The binder covers a helix rich in arginine, the short tail that follows it and the edge of a neighbouring strand on the ribosome hibernation promoting factor from Streptomyces. It is an antibody Fv, with residues numbered sequentially along each chain. All structures and outcomes here come from prediction, and none has been measured.

Target: MDYTLDGENVEITDALRAWVGEKLDTLNAGLATDTLSAQVTLKAEGSEHHALGILWVDGVELSAVPAVGPDVHVAVNRLVDKLSAQLRRHTQRMYGRPK

Starting design: VH: EVQLVESGGGLVQPGGSLRLSCAASGFTFSNHDMNWVRQAPGKGLEWVGEILVKLYKYTTHYAESVKGRFTISRDDSKNSLYLQMNSLKTEDTAVYYCARTAGDNKDKTEGEGGMDPWGQGTTVTVSS VL: DIVMTQTPLSLSVTPGQPASISCKSSQSLEDLYGIDLLNWVLQKPGQSPQRLIYEASKRASGVPDRFSGSGSGTDFTLKISRVEAEDVGVYYCMQDKSLPTFGQGTKLEIK

Each variant is made from, and compared with, the working design, meaning the best-ranked one so far. Binder residues are labelled heavy-chain or light-chain.

## Variant 1

Heavy-chain D104→K / light-chain K97→S ranks far worse than the start. The aspartate, in CDR-H3, has no lasting target contact, and the lysine, in CDR-L3, only grazes target Q92, G96 and R97. The variant cannot be placed reliably on the target. A new lysine may be unwelcome near the basic helix, but the old contacts do not explain so large a drop.

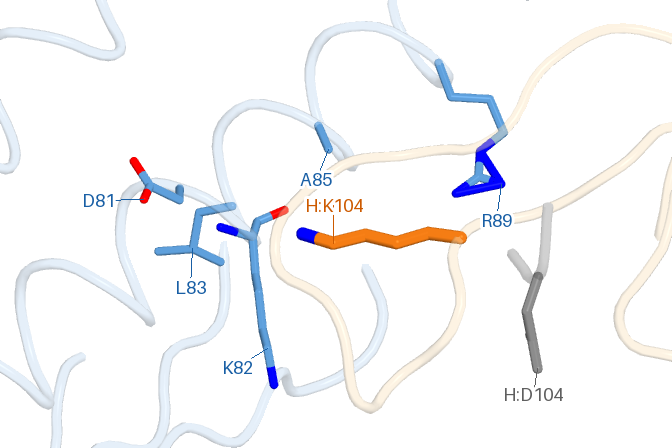
Heavy-chain D104→K laid onto the earlier pose near target K82, A85 and R89, with the old side chain gray, the new one orange and the target blue. These views use one predicted model apiece and draw its polar contacts as dashes; some don't hold up in repeat predictions, and the text doesn't count them.

## Variant 2

With heavy-chain D104→W / light-chain P100→R, predicted affinity is lower. The aspartate has no regular partner to lose, and the proline just brushes target R97. No dependable complex emerges. Arginine could repel R97, or the loss of proline could loosen CDR-L3, though the bulky tryptophan may also contribute.

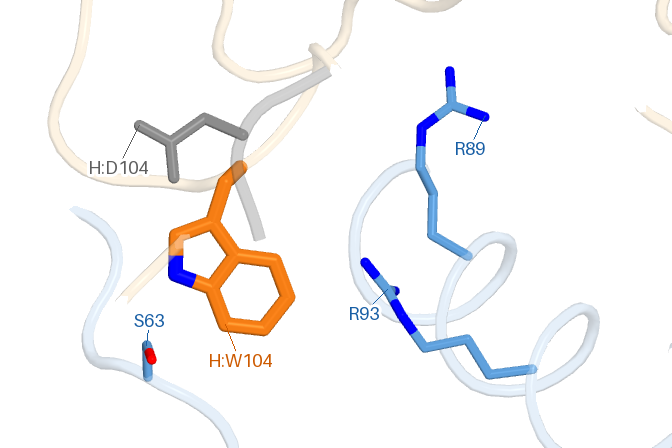
Heavy-chain D104→W with target S63, R89 and R93.

## Variant 3

Heavy-chain D33→G / light-chain D31→S ranks much worse. Both aspartates form salt bridges in the working design, the first with target R93 and the second with target R88. Neither replacement can pair with a positive charge, which plausibly explains why the binder's position becomes uncertain. Their separate costs cannot be read from this pair.

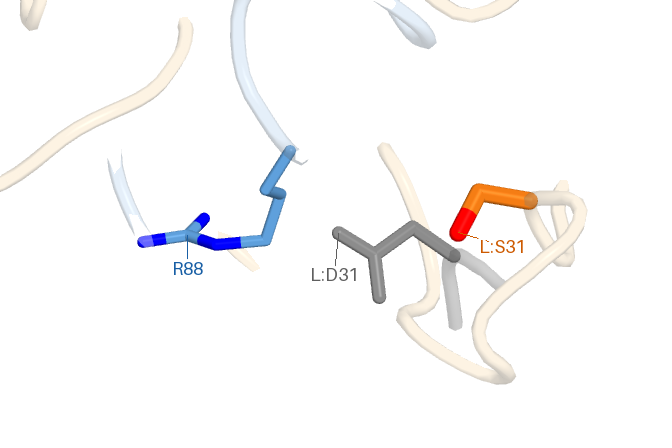
Light-chain D31→S beside target R88.

## Variant 4

Predicted affinity is far lower for heavy-chain Y56→Q / light-chain I35→E. The tyrosine hydrogen-bonds to target H90 and rests against H90, R93 and M94, while the isoleucine lies against target R88. The new complex is too uncertain to read, but flexible polar side chains probably replace this packing poorly, even when one offers a charge opposite to R88.

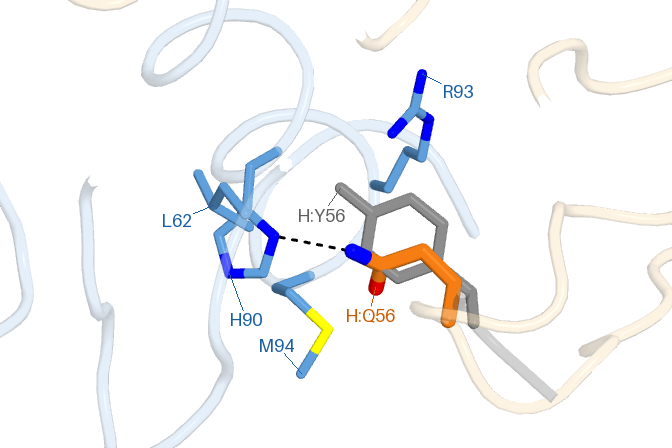
Heavy-chain Y56→Q among target L62, H90, R93 and M94.

## Variant 5

Heavy-chain Y56→S / light-chain Y33→E also ranks far worse. Two aromatic rings go at once, one from the patch around target H90 and the other from target L87 and R88, and no trustworthy binding arrangement remains. Serine is probably too small to cover the first patch. As in variant 4, adding an acid near R88 does not rescue the pair.

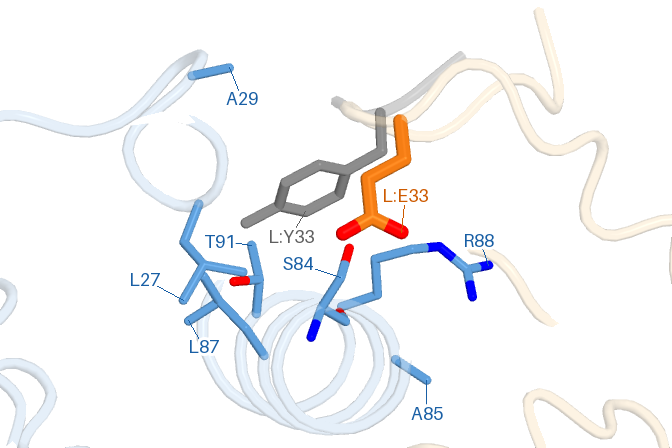
Light-chain Y33→E laid onto the earlier pose near target L87, R88 and T91.

## Variant 6

Heavy-chain G103→F leaves the ranking about the same. Glycine scarcely reaches target R89, whereas phenylalanine lies against it. Heavy-chain D33 and E50 gain contacts with target R93, and heavy-chain L55 with target L62. However, heavy-chain Y56 loses its packing against R93, and light-chain Y33 leaves target L87. Gains and losses seem to cancel, and the mutation is not kept.

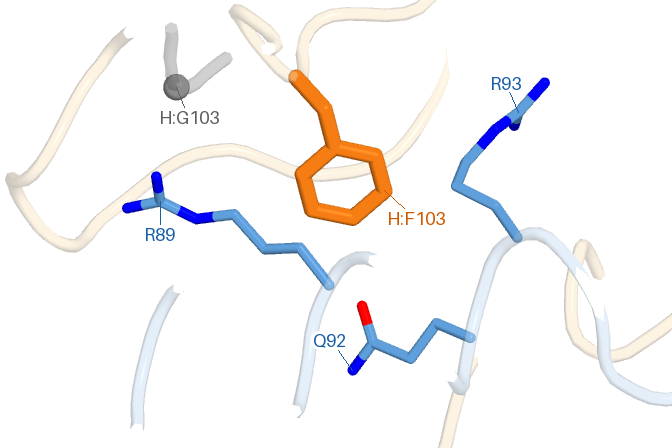
Heavy-chain G103→F with target R89, Q92 and R93.

## Variant 7

On its own, heavy-chain D33→Y makes predicted affinity far lower. It removes the salt bridge to target R93, and the binder no longer has a reliable placement. Lost charge and added bulk could both matter. Since glycine here also accompanies a large drop in variant 3, the missing acid is the simpler explanation.

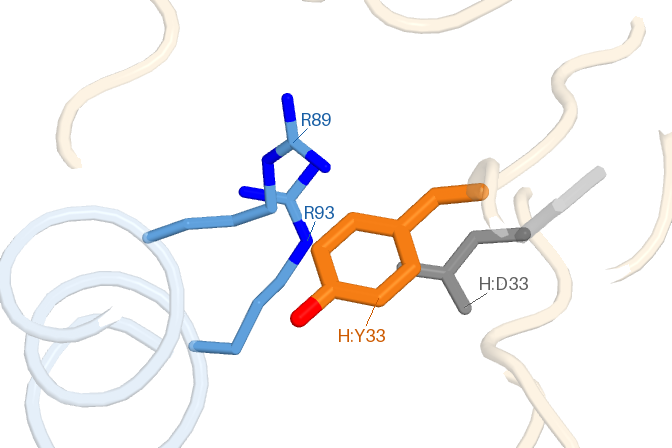
Heavy-chain D33→Y near target R89 and R93.

## Variant 8

Light-chain I35→L ranks about level with the working design and is not adopted. Leucine meets target R88 much as isoleucine does. The salt bridge from light-chain D31 to R88 disappears, as does the hydrogen bond from heavy-chain H61 to the backbone of target P98, suggesting that neither is essential.

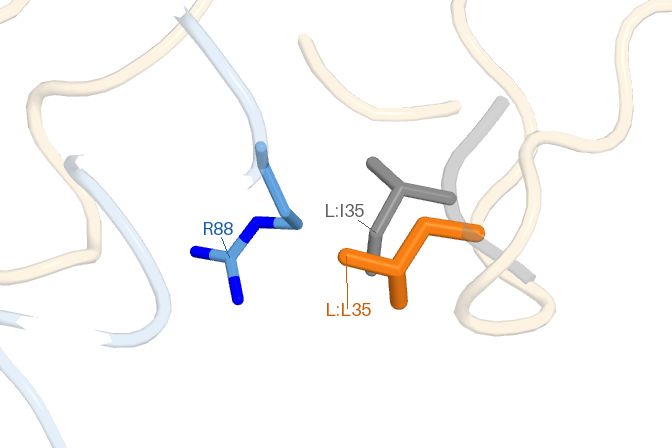
Light-chain I35→L beside target R88.

## Variant 9

Light-chain P100→D ranks far worse. The proline has only marginal contact with target R97, and although aspartate looks a natural partner for arginine, the prediction yields no convincing complex. Variants with either charge here fare poorly, so proline may matter for the shape it gives CDR-L3.

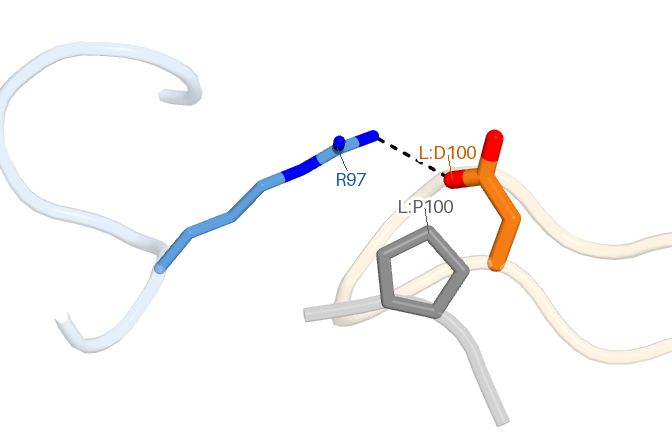
Light-chain P100→D beside target R97.

## Variant 10

Heavy-chain T101→D / light-chain L99→I ranks better and becomes the working design. Where threonine only skims target R93, aspartate forms a salt bridge with target R89. Isoleucine keeps the leucine's contact with target P98 and adds R97, while heavy-chain D107 comes to rest against target V65. The new charge pair is a plausible source of the gain, but neither mutation is tested alone.

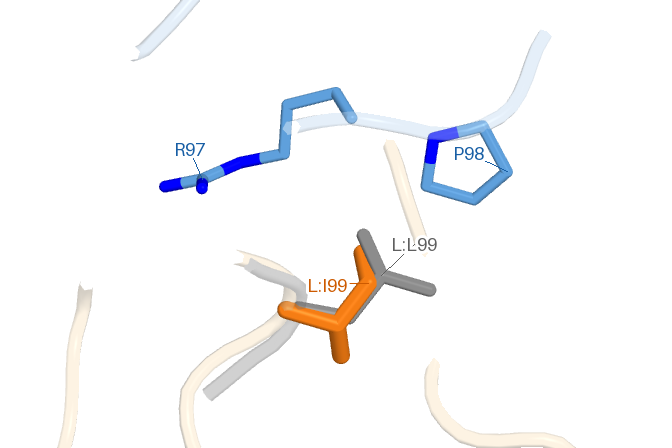
Light-chain L99→I with target R97 and P98.

## Variant 11

Heavy-chain G103→F, tried on the new working design, gives higher predicted affinity and is carried forward. In place of glycine's faint contact with target R89, the ring now spreads across A85, Q86 and R89. Light-chain D31 gains a hydrogen bond to target Q92, light-chain D96 loses its backbone bond to that residue, and light-chain E55 loses its salt bridge to target R88.

In variant 6 the same ring packs against R89 alone, with no net benefit. The two intervening mutations may let it lie more fully along the helix.

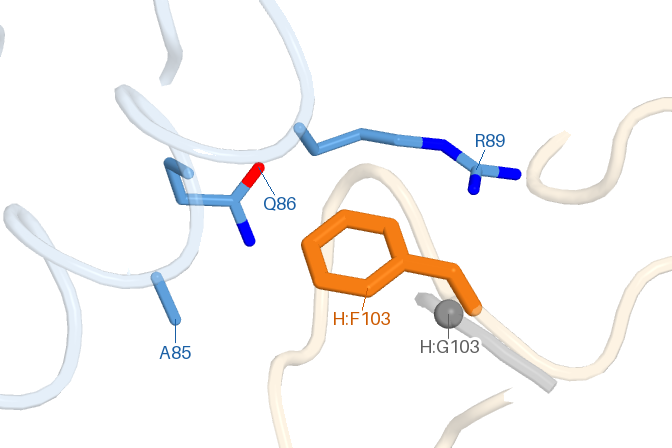
Heavy-chain G103→F with target A85, Q86 and R89.

## Variant 12

Heavy-chain N105→Y / light-chain I99→L ranks better, and both mutations are kept. Asparagine makes only glancing contact with target S63, Q86 and R89. Tyrosine lies against R89 and hydrogen-bonds to it, while its backbone bonds to Q86. A ring with a polar tip suits arginine's long, partly nonpolar side chain.

The restored leucine touches target R97 and P98, where isoleucine by now reaches only P98. Light-chain S98 also gains a hydrogen bond to the backbone of target G96, so either mutation may contribute.

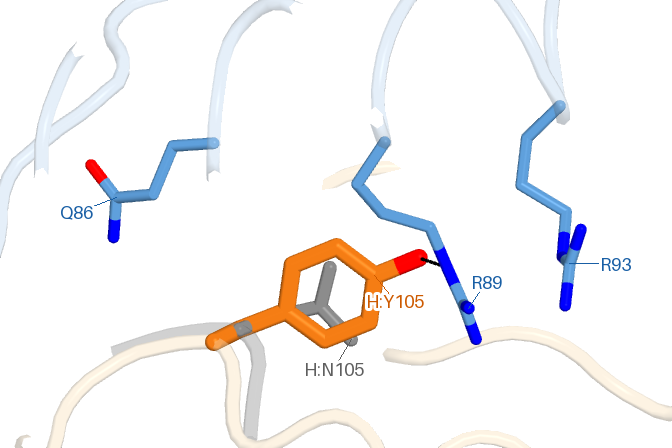
Heavy-chain N105→Y with target Q86, R89 and R93.

## Variant 13

Predicted affinity is lower with light-chain S98→F / L99→F. Serine's hydrogen bonds with target G96 and R97 give way to simple packing against G96, and the second phenylalanine keeps R97 but loses P98. Heavy-chain H61 also loses its packing against R97 and its bond to P98, and heavy-chain Y56 leaves target V60. Two large rings appear to fit the target's tail less well than the smaller residues, which stay.

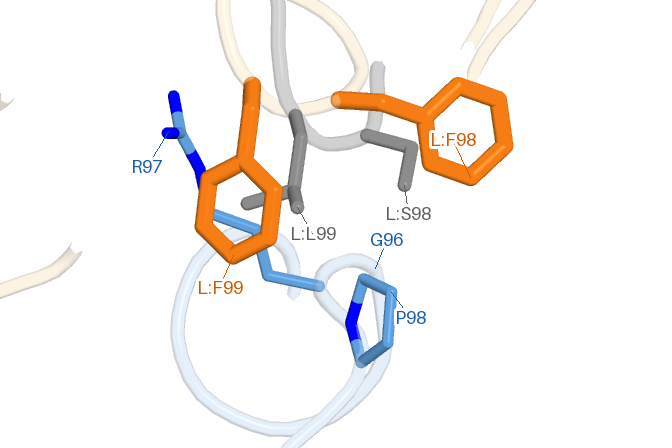
Light-chain S98→F / L99→F along target G96, R97 and P98.

## Variant 14

Heavy-chain E110→P / E112→H ranks worse and is set aside. Proline adds packing against target D81 and K82, where the first glutamate has no stable partner. The second glutamate, paired with target R89 at the start, now forms a salt bridge with K82, and histidine makes no lasting contact in its place. Losing that bridge and two negative charges probably outweighs the new packing.

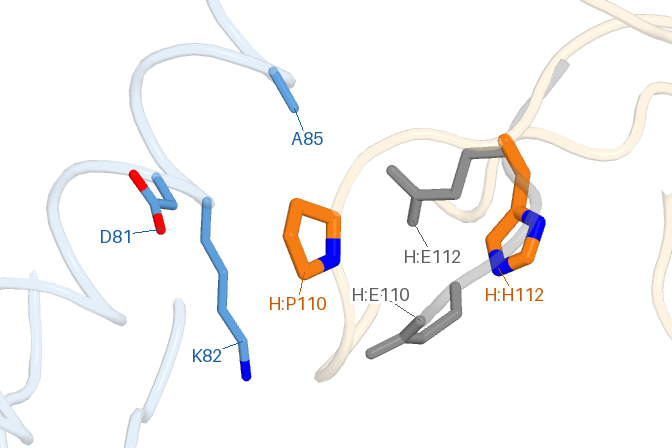
Heavy-chain E110→P / E112→H near target D81, K82 and A85, with the old binder laid onto the new pose.

## Variant 15

For heavy-chain L55→R / F103→D, predicted affinity is lower. Arginine retains leucine's contact with target V60, adds L62 and hydrogen-bonds to Q86. Aspartate still touches target R89 and forms a salt bridge with it, but gives up the ring's cover of A85 and Q86. That lost cover, or another positive charge near a basic surface, may cost more than the new bonds return. Neither mutation is kept.

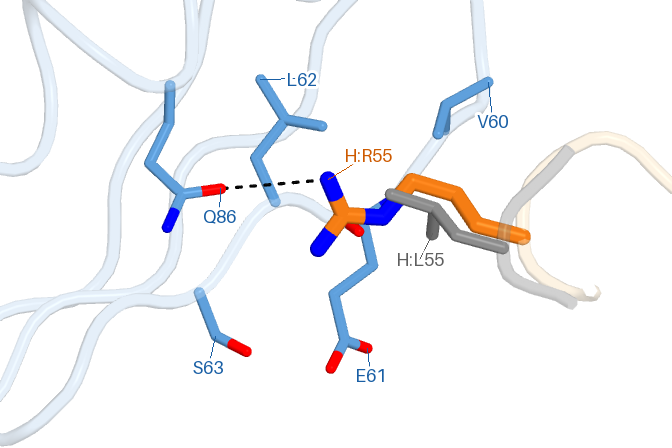
Heavy-chain L55→R with target V60, L62 and Q86.

## The final design and what the target wants

Variant 12 is the best overall and ranks far better than the start. It carries heavy-chain T101→D / G103→F / N105→Y, all in CDR-H3, with the light chain back at its starting sequence.

Final design: VH: EVQLVESGGGLVQPGGSLRLSCAASGFTFSNHDMNWVRQAPGKGLEWVGEILVKLYKYTTHYAESVKGRFTISRDDSKNSLYLQMNSLKTEDTAVYYCARDAFDYKDKTEGEGGMDPWGQGTTVTVSS VL: DIVMTQTPLSLSVTPGQPASISCKSSQSLEDLYGIDLLNWVLQKPGQSPQRLIYEASKRASGVPDRFSGSGSGTDFTLKISRVEAEDVGVYYCMQDKSLPTFGQGTKLEIK

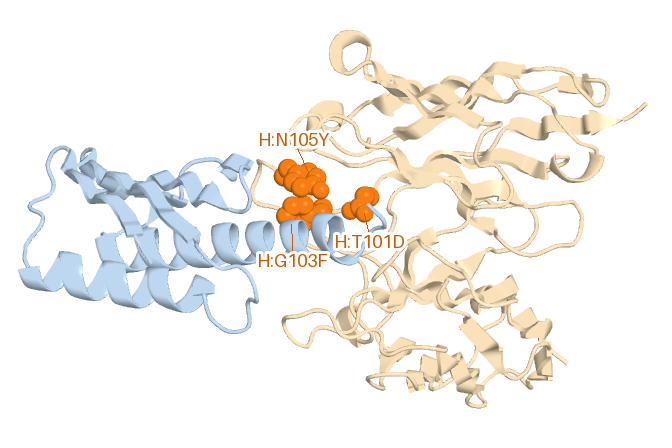
The final complex, with the target pale blue, the binder pale orange and the side chains that differ from the start as orange spheres.

The predictions favor a binder that meets the basic helix with both acids and aromatic rings. Heavy-chain D33 and D101 pair with target R89 and R93, and heavy-chain E112 with target K82. Heavy-chain F103 and Y105 cover the patch around target Q86 and R89, heavy-chain Y56 covers target V60, H90 and M94, and light-chain Y33 lies against target R88. Of these positions, single mutations directly support heavy-chain D33 and, in a suitable background, F103.

Along the target's tail, from G96 to P98, the predictions favor a small hydrogen-bonding residue at light-chain 98, an aliphatic one at 99 and proline at 100. They disfavor a pair of bulky rings there, the removal of the paired heavy-chain acids, and variants that trade interface aromatics for polar or acidic side chains, even when an arginine is close by.